Tuning a helical minibinder against the kinase BtrW

The most distinctive residue at this site is a target phenylalanine that sits against several binder side chains at once. The target is the serine/threonine-protein kinase BtrW from Tropicibacter, possibly just one domain of it.

Target sequence: MKAEQHGDGSITIRCVLSSTAEDVRAALAGINDLLIKHGRPPGLGDMWELALAEVLNNVVEHAYRDRSDGEIRVDLKFADSCLRARIVDFGAPMPGGVPPCGKMADLDVPTEDLPEGGFGWFLIRSLANRLTYHQCDGANHLTLEIPLQCEDNSA

Starting 94-residue binder: SKKKMKKLRKRLKKRLDRFMKRVKKVFVNNKELQEKIKEFLEKIMDRAEKMKDEERLKRYVERVEKFLDRLDMRMDDMEERYKKKKKKKGKDKN

Folding the sequences together gives this model.
């Protein structure tokens, strides 16, 4: 896992993890450790960790299911007002839980047709400014933009 | 069957209310997020009220509970990390 601080104050973080819940948790802890080391500690009320955790857990459960050796690539940019994240996996494509053209799957579909992680995607849609998904050359590309709140002003 | 479905909906309502209480505590400074999550939880409950099949409702309730448990675990990690940061800041970082 590598972090890089840029002249505009933004921090980029790159990591690769295996498709296990343990690796997701470790990656999130590592991202927070790097943010602290670069003088950008997260506050309690930041929604980015909740959203990113749900995205990564959905990739583990949906794209890779029972596989623990699946690769997940994570590229993060923490800017002043938003996090931009790009997540790449090589597992099964999402069956309409995240629309390819920016449309969100509707919870009005029958319950048996709601994909695993459907609840997660509805939550992520509520938190994200932008969510795009496409498949290219056997890889699934997910990009999201999460607002960063300035609620840490009291500390 | 109808009695069991009523019990399942009551179980779900209690779980959603408990989660919303936690959201208000964890995200106390983010009222917009609280409202977005509240609306999301209301849609979950509304769907459960419209279901007619007991087995489908049972699976739905279990899937929602598993999802909320995962979010609770994430919020546990966030709160614990924040407490550690606050403790170090009060001791020696100035």
């Amino acid at each position: 896992m590598k972090a890089e601080q840029h002249g505009d104050g933004s921090i980029t973080i790159r990591c690769v993890l295996s498709s296990t819940a343990e690796d997701v948790r470790a990656a999130l802890a590592g991202i927070n450790d790097l943010l602290i080391k670069h003088g950008r500690p997260p506050g309690l009320g930041d929604m980015w960790e909740l959203a990113l955790a749900e995205v990564l857990n959905n990739v583990v459960e949906h794209a890779y299911r029972d596989r623990s050796d699946g690769e997940i690539r994570v590229d993060l940019k923490f800017a002043d007002s938003c996090l931009r994240a790009r997540i790449v996996d090589f597992g099964a494509p999402m069956p309409g839980g995240v629309p390819p053209c920016g449309k969100m799957a509707d919870l009005d579909v029958p319950t048996e047709d709601l994909p695993e992680g459907g609840f997660g995607w509805f939550l992520i849609r509520s938190l994200a400014n932008r969510l795009t998904y496409h498949q290219c050359d056997g890889a699934n590309h997910l990009t999201l933009e999460i607002p960063l709140q300035c609620e840490d002003n009291s500390a | 069957s109808k009695k069991k479905m009523k019990k399942l909906r009551k179980r779900l309502k209690k779980r959603l209310d408990r989660f919303m209480k936690r959201v208000k505590k964890v995200f106390v400074n983010n009222k917009e997020l609280q409202e977005k999550i509240k609306e999301f939880l209301e849609k979950i409950m509304d769907r459960a009220e419209k279901m007619k099949d007991e087995e489908r409702l049972k699976r739905y309730v279990e899937r929602v509970e598993k999802f909320l448990d995962r979010l609770d675990m994430r919020m546990d990690d966030m709160e614990e990390r924040y407490k550690k940061k606050k403790k170090k800041k009060g001791k020696d970082k100035n």

That phenylalanine, F119, belongs to a hydrophobic target surface with F122, L123 and L50, bordered by acidic E49, E54 and E61. The binder's third helix makes most of the contacts. Every structure and binding outcome here comes from computation, and none has been measured.

Each variant carries one swap in the binder and is compared with the reference, meaning the best design so far. A swap is carried forward only if predicted binding improves.

1. E79P replaces a helix 3 glutamate that only grazes target L44. When it is introduced into the reference, predicted binding declines sharply. The proline finds no lasting contact, and binder D77 loses its salt bridge to target R25, though binder K66 gains one to target E116. Proline lacks a backbone NH, so it probably distorts the main binding helix.

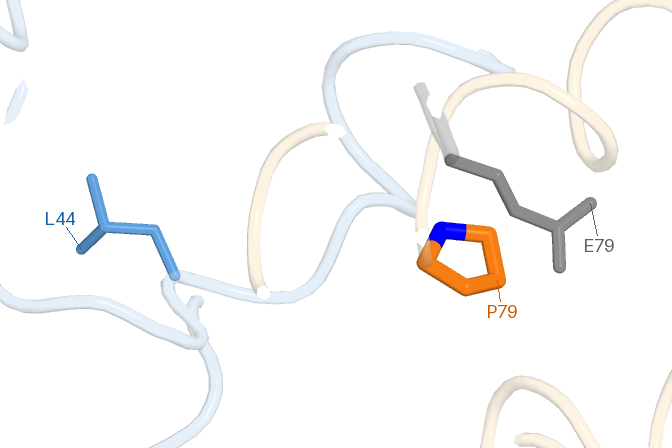
E79P near target L44, with the old side chain in gray, the new one in orange and the target in blue. Dashes in these pictures mark polar contacts in a single prediction; only those that persist from model to model count as bonds in the text.

2. R70M removes a helix 3 arginine that forms salt bridges with target E54 and E61 and rests against N57. Compared with the reference, it is predicted to reduce affinity. Methionine merely brushes target E61. Binder R74 picks up a bridge to target E54, apparently too little to make up for the lost charge pairing.

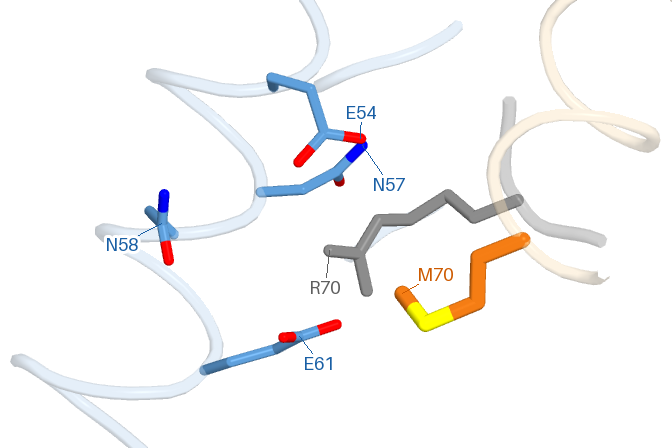
R70M beside target E54, N57, N58 and E61.

3. N30Y changes a binder loop asparagine that lies against target Q149. The computed outcome is flat for binding. Tyrosine touches target G45 instead, which looks like an even trade.

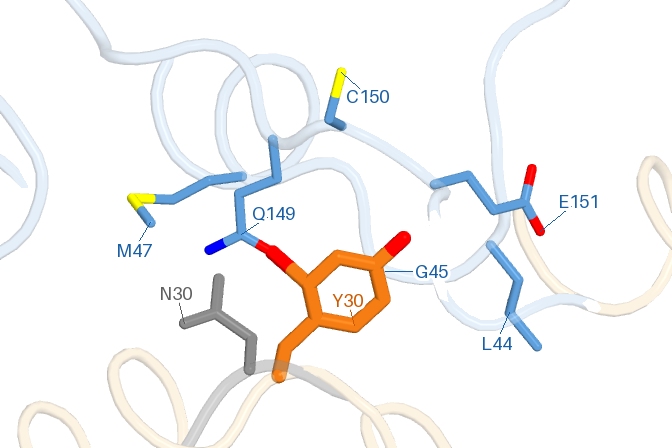
N30Y among target L44, G45, M47 and Q149.

4. Y82W enlarges a helix 3 aromatic that leans on target L44. With this swap, predicted binding holds steady. Tryptophan spreads across target P42, G43 and L44, so covering more of this loop seems to add little.

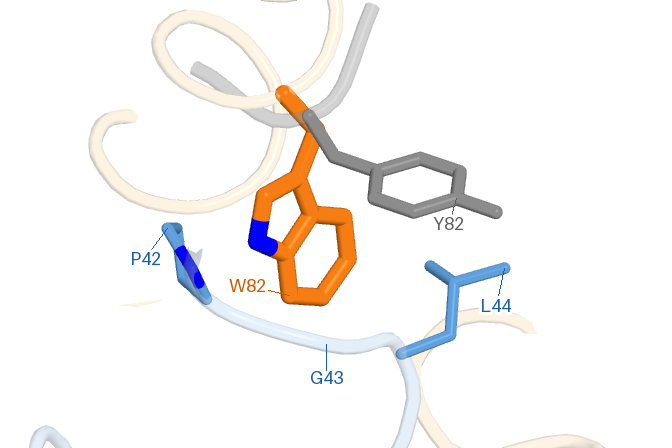
Y82W with target P42, G43 and L44.

5. R70F puts a ring in place of the arginine that pairs with target E54 and E61. It is predicted to weaken affinity relative to the reference. Phenylalanine still meets target N57 but cannot form the bridges, and binder R47 loses a hydrogen bond to the backbone of target V109. As with methionine, the likely problem is a nonpolar group facing an acidic patch.

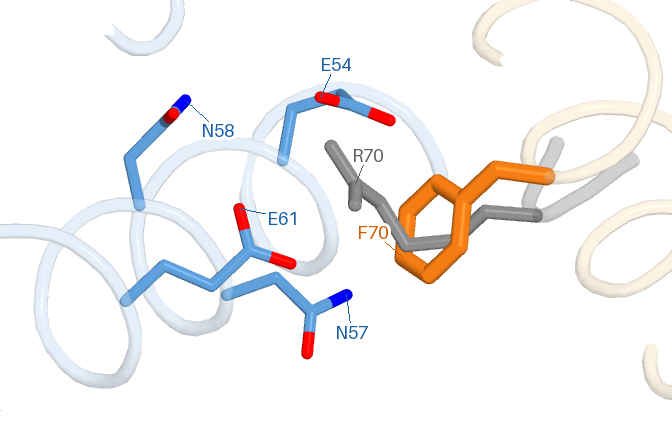
R70F beside target E54, N57, N58 and E61.

6. R63H shortens a helix 3 side chain that hydrogen-bonds to the backbone of target T111 and L114. Computed binding comes out level with the reference. Histidine settles against target F119, perhaps offsetting the loss of those bonds and of the one from binder R47 to target V109.

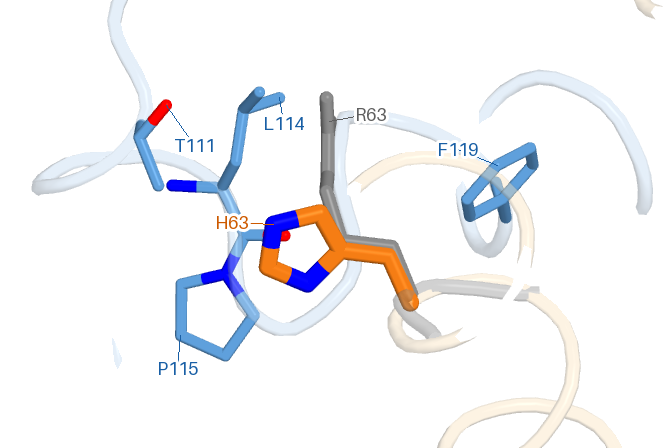
R63H with target T111, L114, P115 and F119, the old binder overlaid on the new pose.

7. R56N takes away a helix 3 arginine paired with target E112. Once it is introduced, modelled binding stays about the same. Asparagine only skims target T111, while binder Y60 gains contact with target L114. This particular salt bridge appears dispensable.

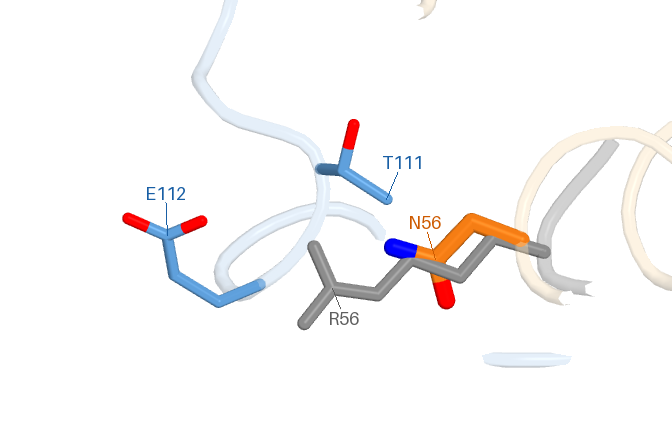
R56N near target T111 and E112.

8. V26S makes a helix 1 residue polar where it touches target L44. Compared with the reference, it is expected to preserve affinity. Serine hardly reaches that leucine, suggesting the valine contact contributes little.

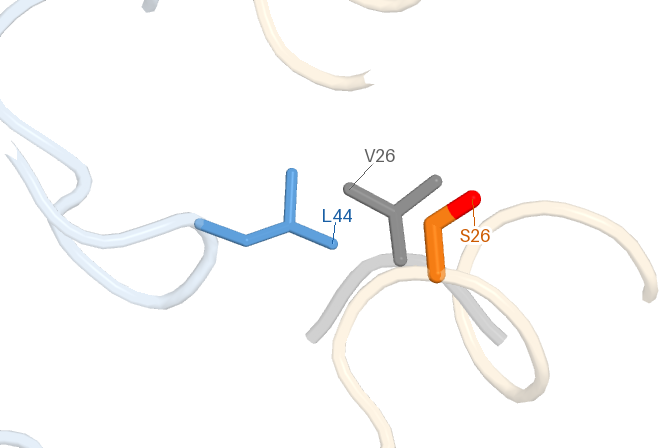
V26S near target L44.

9. R81Y replaces a helix 3 arginine that contacts target N32 and bridges to E49. The computed result is neutral for binding. Tyrosine lies against target A29 and N32 and hydrogen-bonds to D33, which also pairs with binder K85. These gains may just balance the lost bridge and the lost bond from binder R47 to target V109.

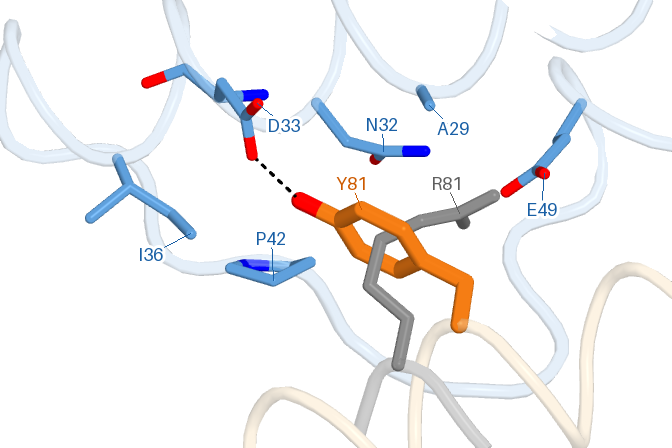
R81Y among target A29, N32, D33 and E49.

10. V64A trims a helix 3 valine that sits against target F119. When it enters the reference, predicted binding improves, and this variant becomes the new reference. Alanine still touches that ring, and binder R63 gains contact with target E116. The smaller side chain may let the helix seat more comfortably, and alanine also favors helices more than valine does.

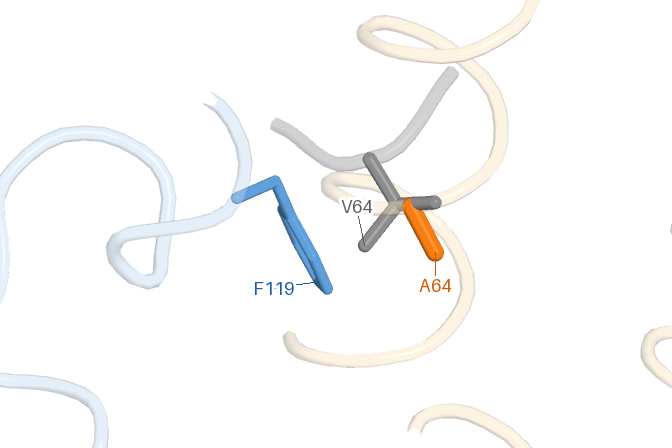
V64A beside target F119.

11. R59Q, made on top of V64A, alters a helix 3 arginine with no persistent target contact. It is predicted to leave affinity about where it is. Glutamine finds no partner either, as expected outside the interface, although binder K36 now touches target M47.

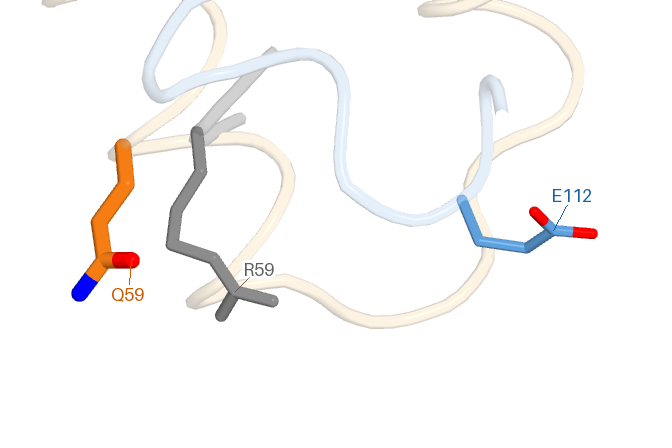
R59Q with target E112.

12. K36F replaces a helix 2 lysine that rests on target L127 in the reference. The computed outcome is negative for binding. Phenylalanine contacts target S126 instead. A rigid ring may suit this spot less than a flexible chain with a polar tip, but the contacts don't settle the cause.

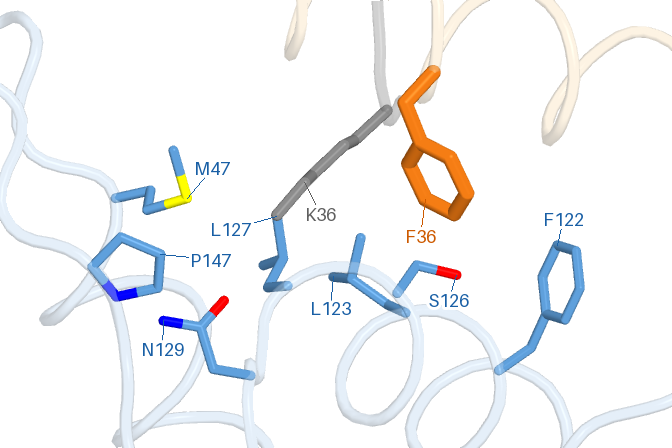
K36F among target M47, F122, L123, S126 and L127.

13. R81Y returns, now alongside V64A, again replacing the arginine that meets target N32 and E49. With it in place, predicted binding holds steady. The bonds from tyrosine and binder K85 to target D33 reappear, binder K36 gains target M47, and binder R63 loses target E116. Exchanging one polar network for another again seems to break even.

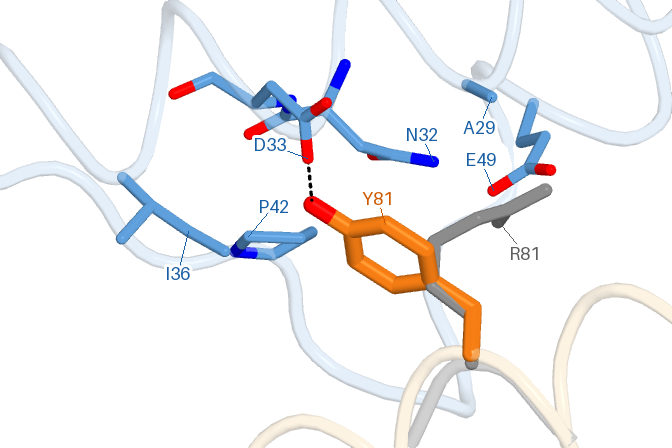
R81Y with target N32, D33, I36 and E49.

14. N30I changes the loop asparagine, which in this reference hydrogen-bonds to target Q149 and the backbone of G45. The swap is predicted to reduce affinity. Isoleucine touches both without those bonds, and binder N29 loses its backbone bond to target Q149, though binder R63 gains a bridge to target E116. Lost hydrogen bonding is the likely cost. N30Y may have been tolerated because the starting design had no such bonds to lose.

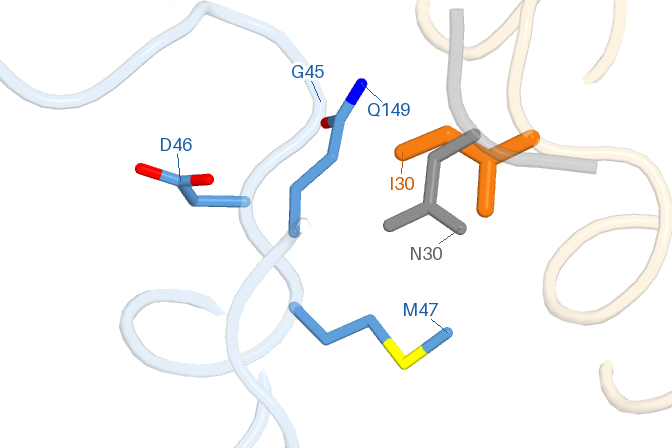
N30I among target G45, D46, M47 and Q149.

15. F40V shrinks a helix 2 phenylalanine that presses against target F122 and L123. The computed outcome is positive for binding, so the swap is kept. Valine retains both contacts. Binder K36 regains a hydrogen bond to the backbone of target S126, and binder M78 reaches target L44, while binder E79 leaves that leucine and binder N29 loses its bond to target Q149. Less bulk plausibly lets helix 2 fit better.

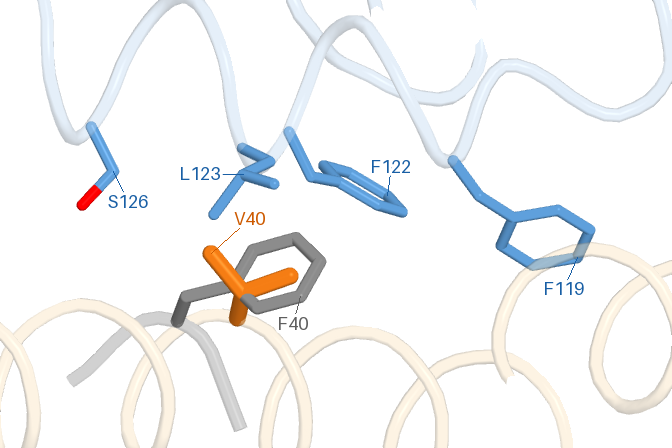
F40V among target F119, F122, L123 and S126.

The best design overall is F40V/V64A. It is predicted to bind far better than the start, and its interface is modelled with confidence.

Final sequence: SKKKMKKLRKRLKKRLDRFMKRVKKVFVNNKELQEKIKEVLEKIMDRAEKMKDEERLKRYVERAEKFLDRLDMRMDDMEERYKKKKKKKGKDKN

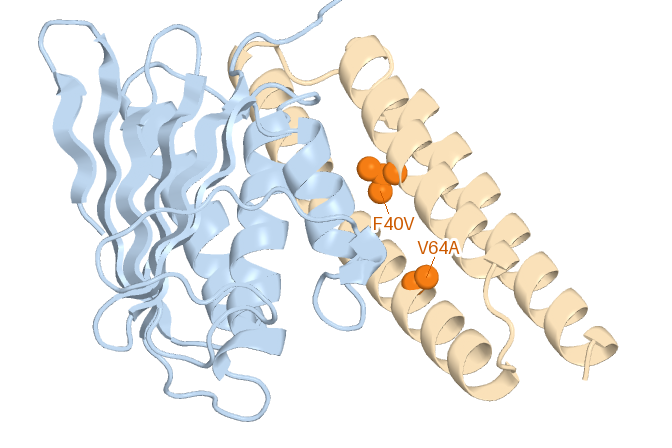
The final complex, with the target in pale blue, the binder in pale orange and the F40V/V64A side chains as orange spheres.

For this target, the predictions favor compact nonpolar side chains opposite its phenylalanines: alanine at binder position 64 against target F119, and valine at 40 against target F122 and L123. Binder F67, L71 and M78 cover more of the hydrophobic surface, and binder R74 pairs with target E49, though none of these is tested by a swap.

Around that core, the predictions favor arginine at binder position 70 for target E54 and E61, lysine over phenylalanine at 36, and a hydrogen-bonding asparagine over isoleucine at 30. Binder positions 26, 56, 59, 63, 81 and 82 tolerate the swaps tried without a predicted gain. Avoid nonpolar replacements for binder R70, and keep proline out of helix 3, even at a position that scarcely meets the target.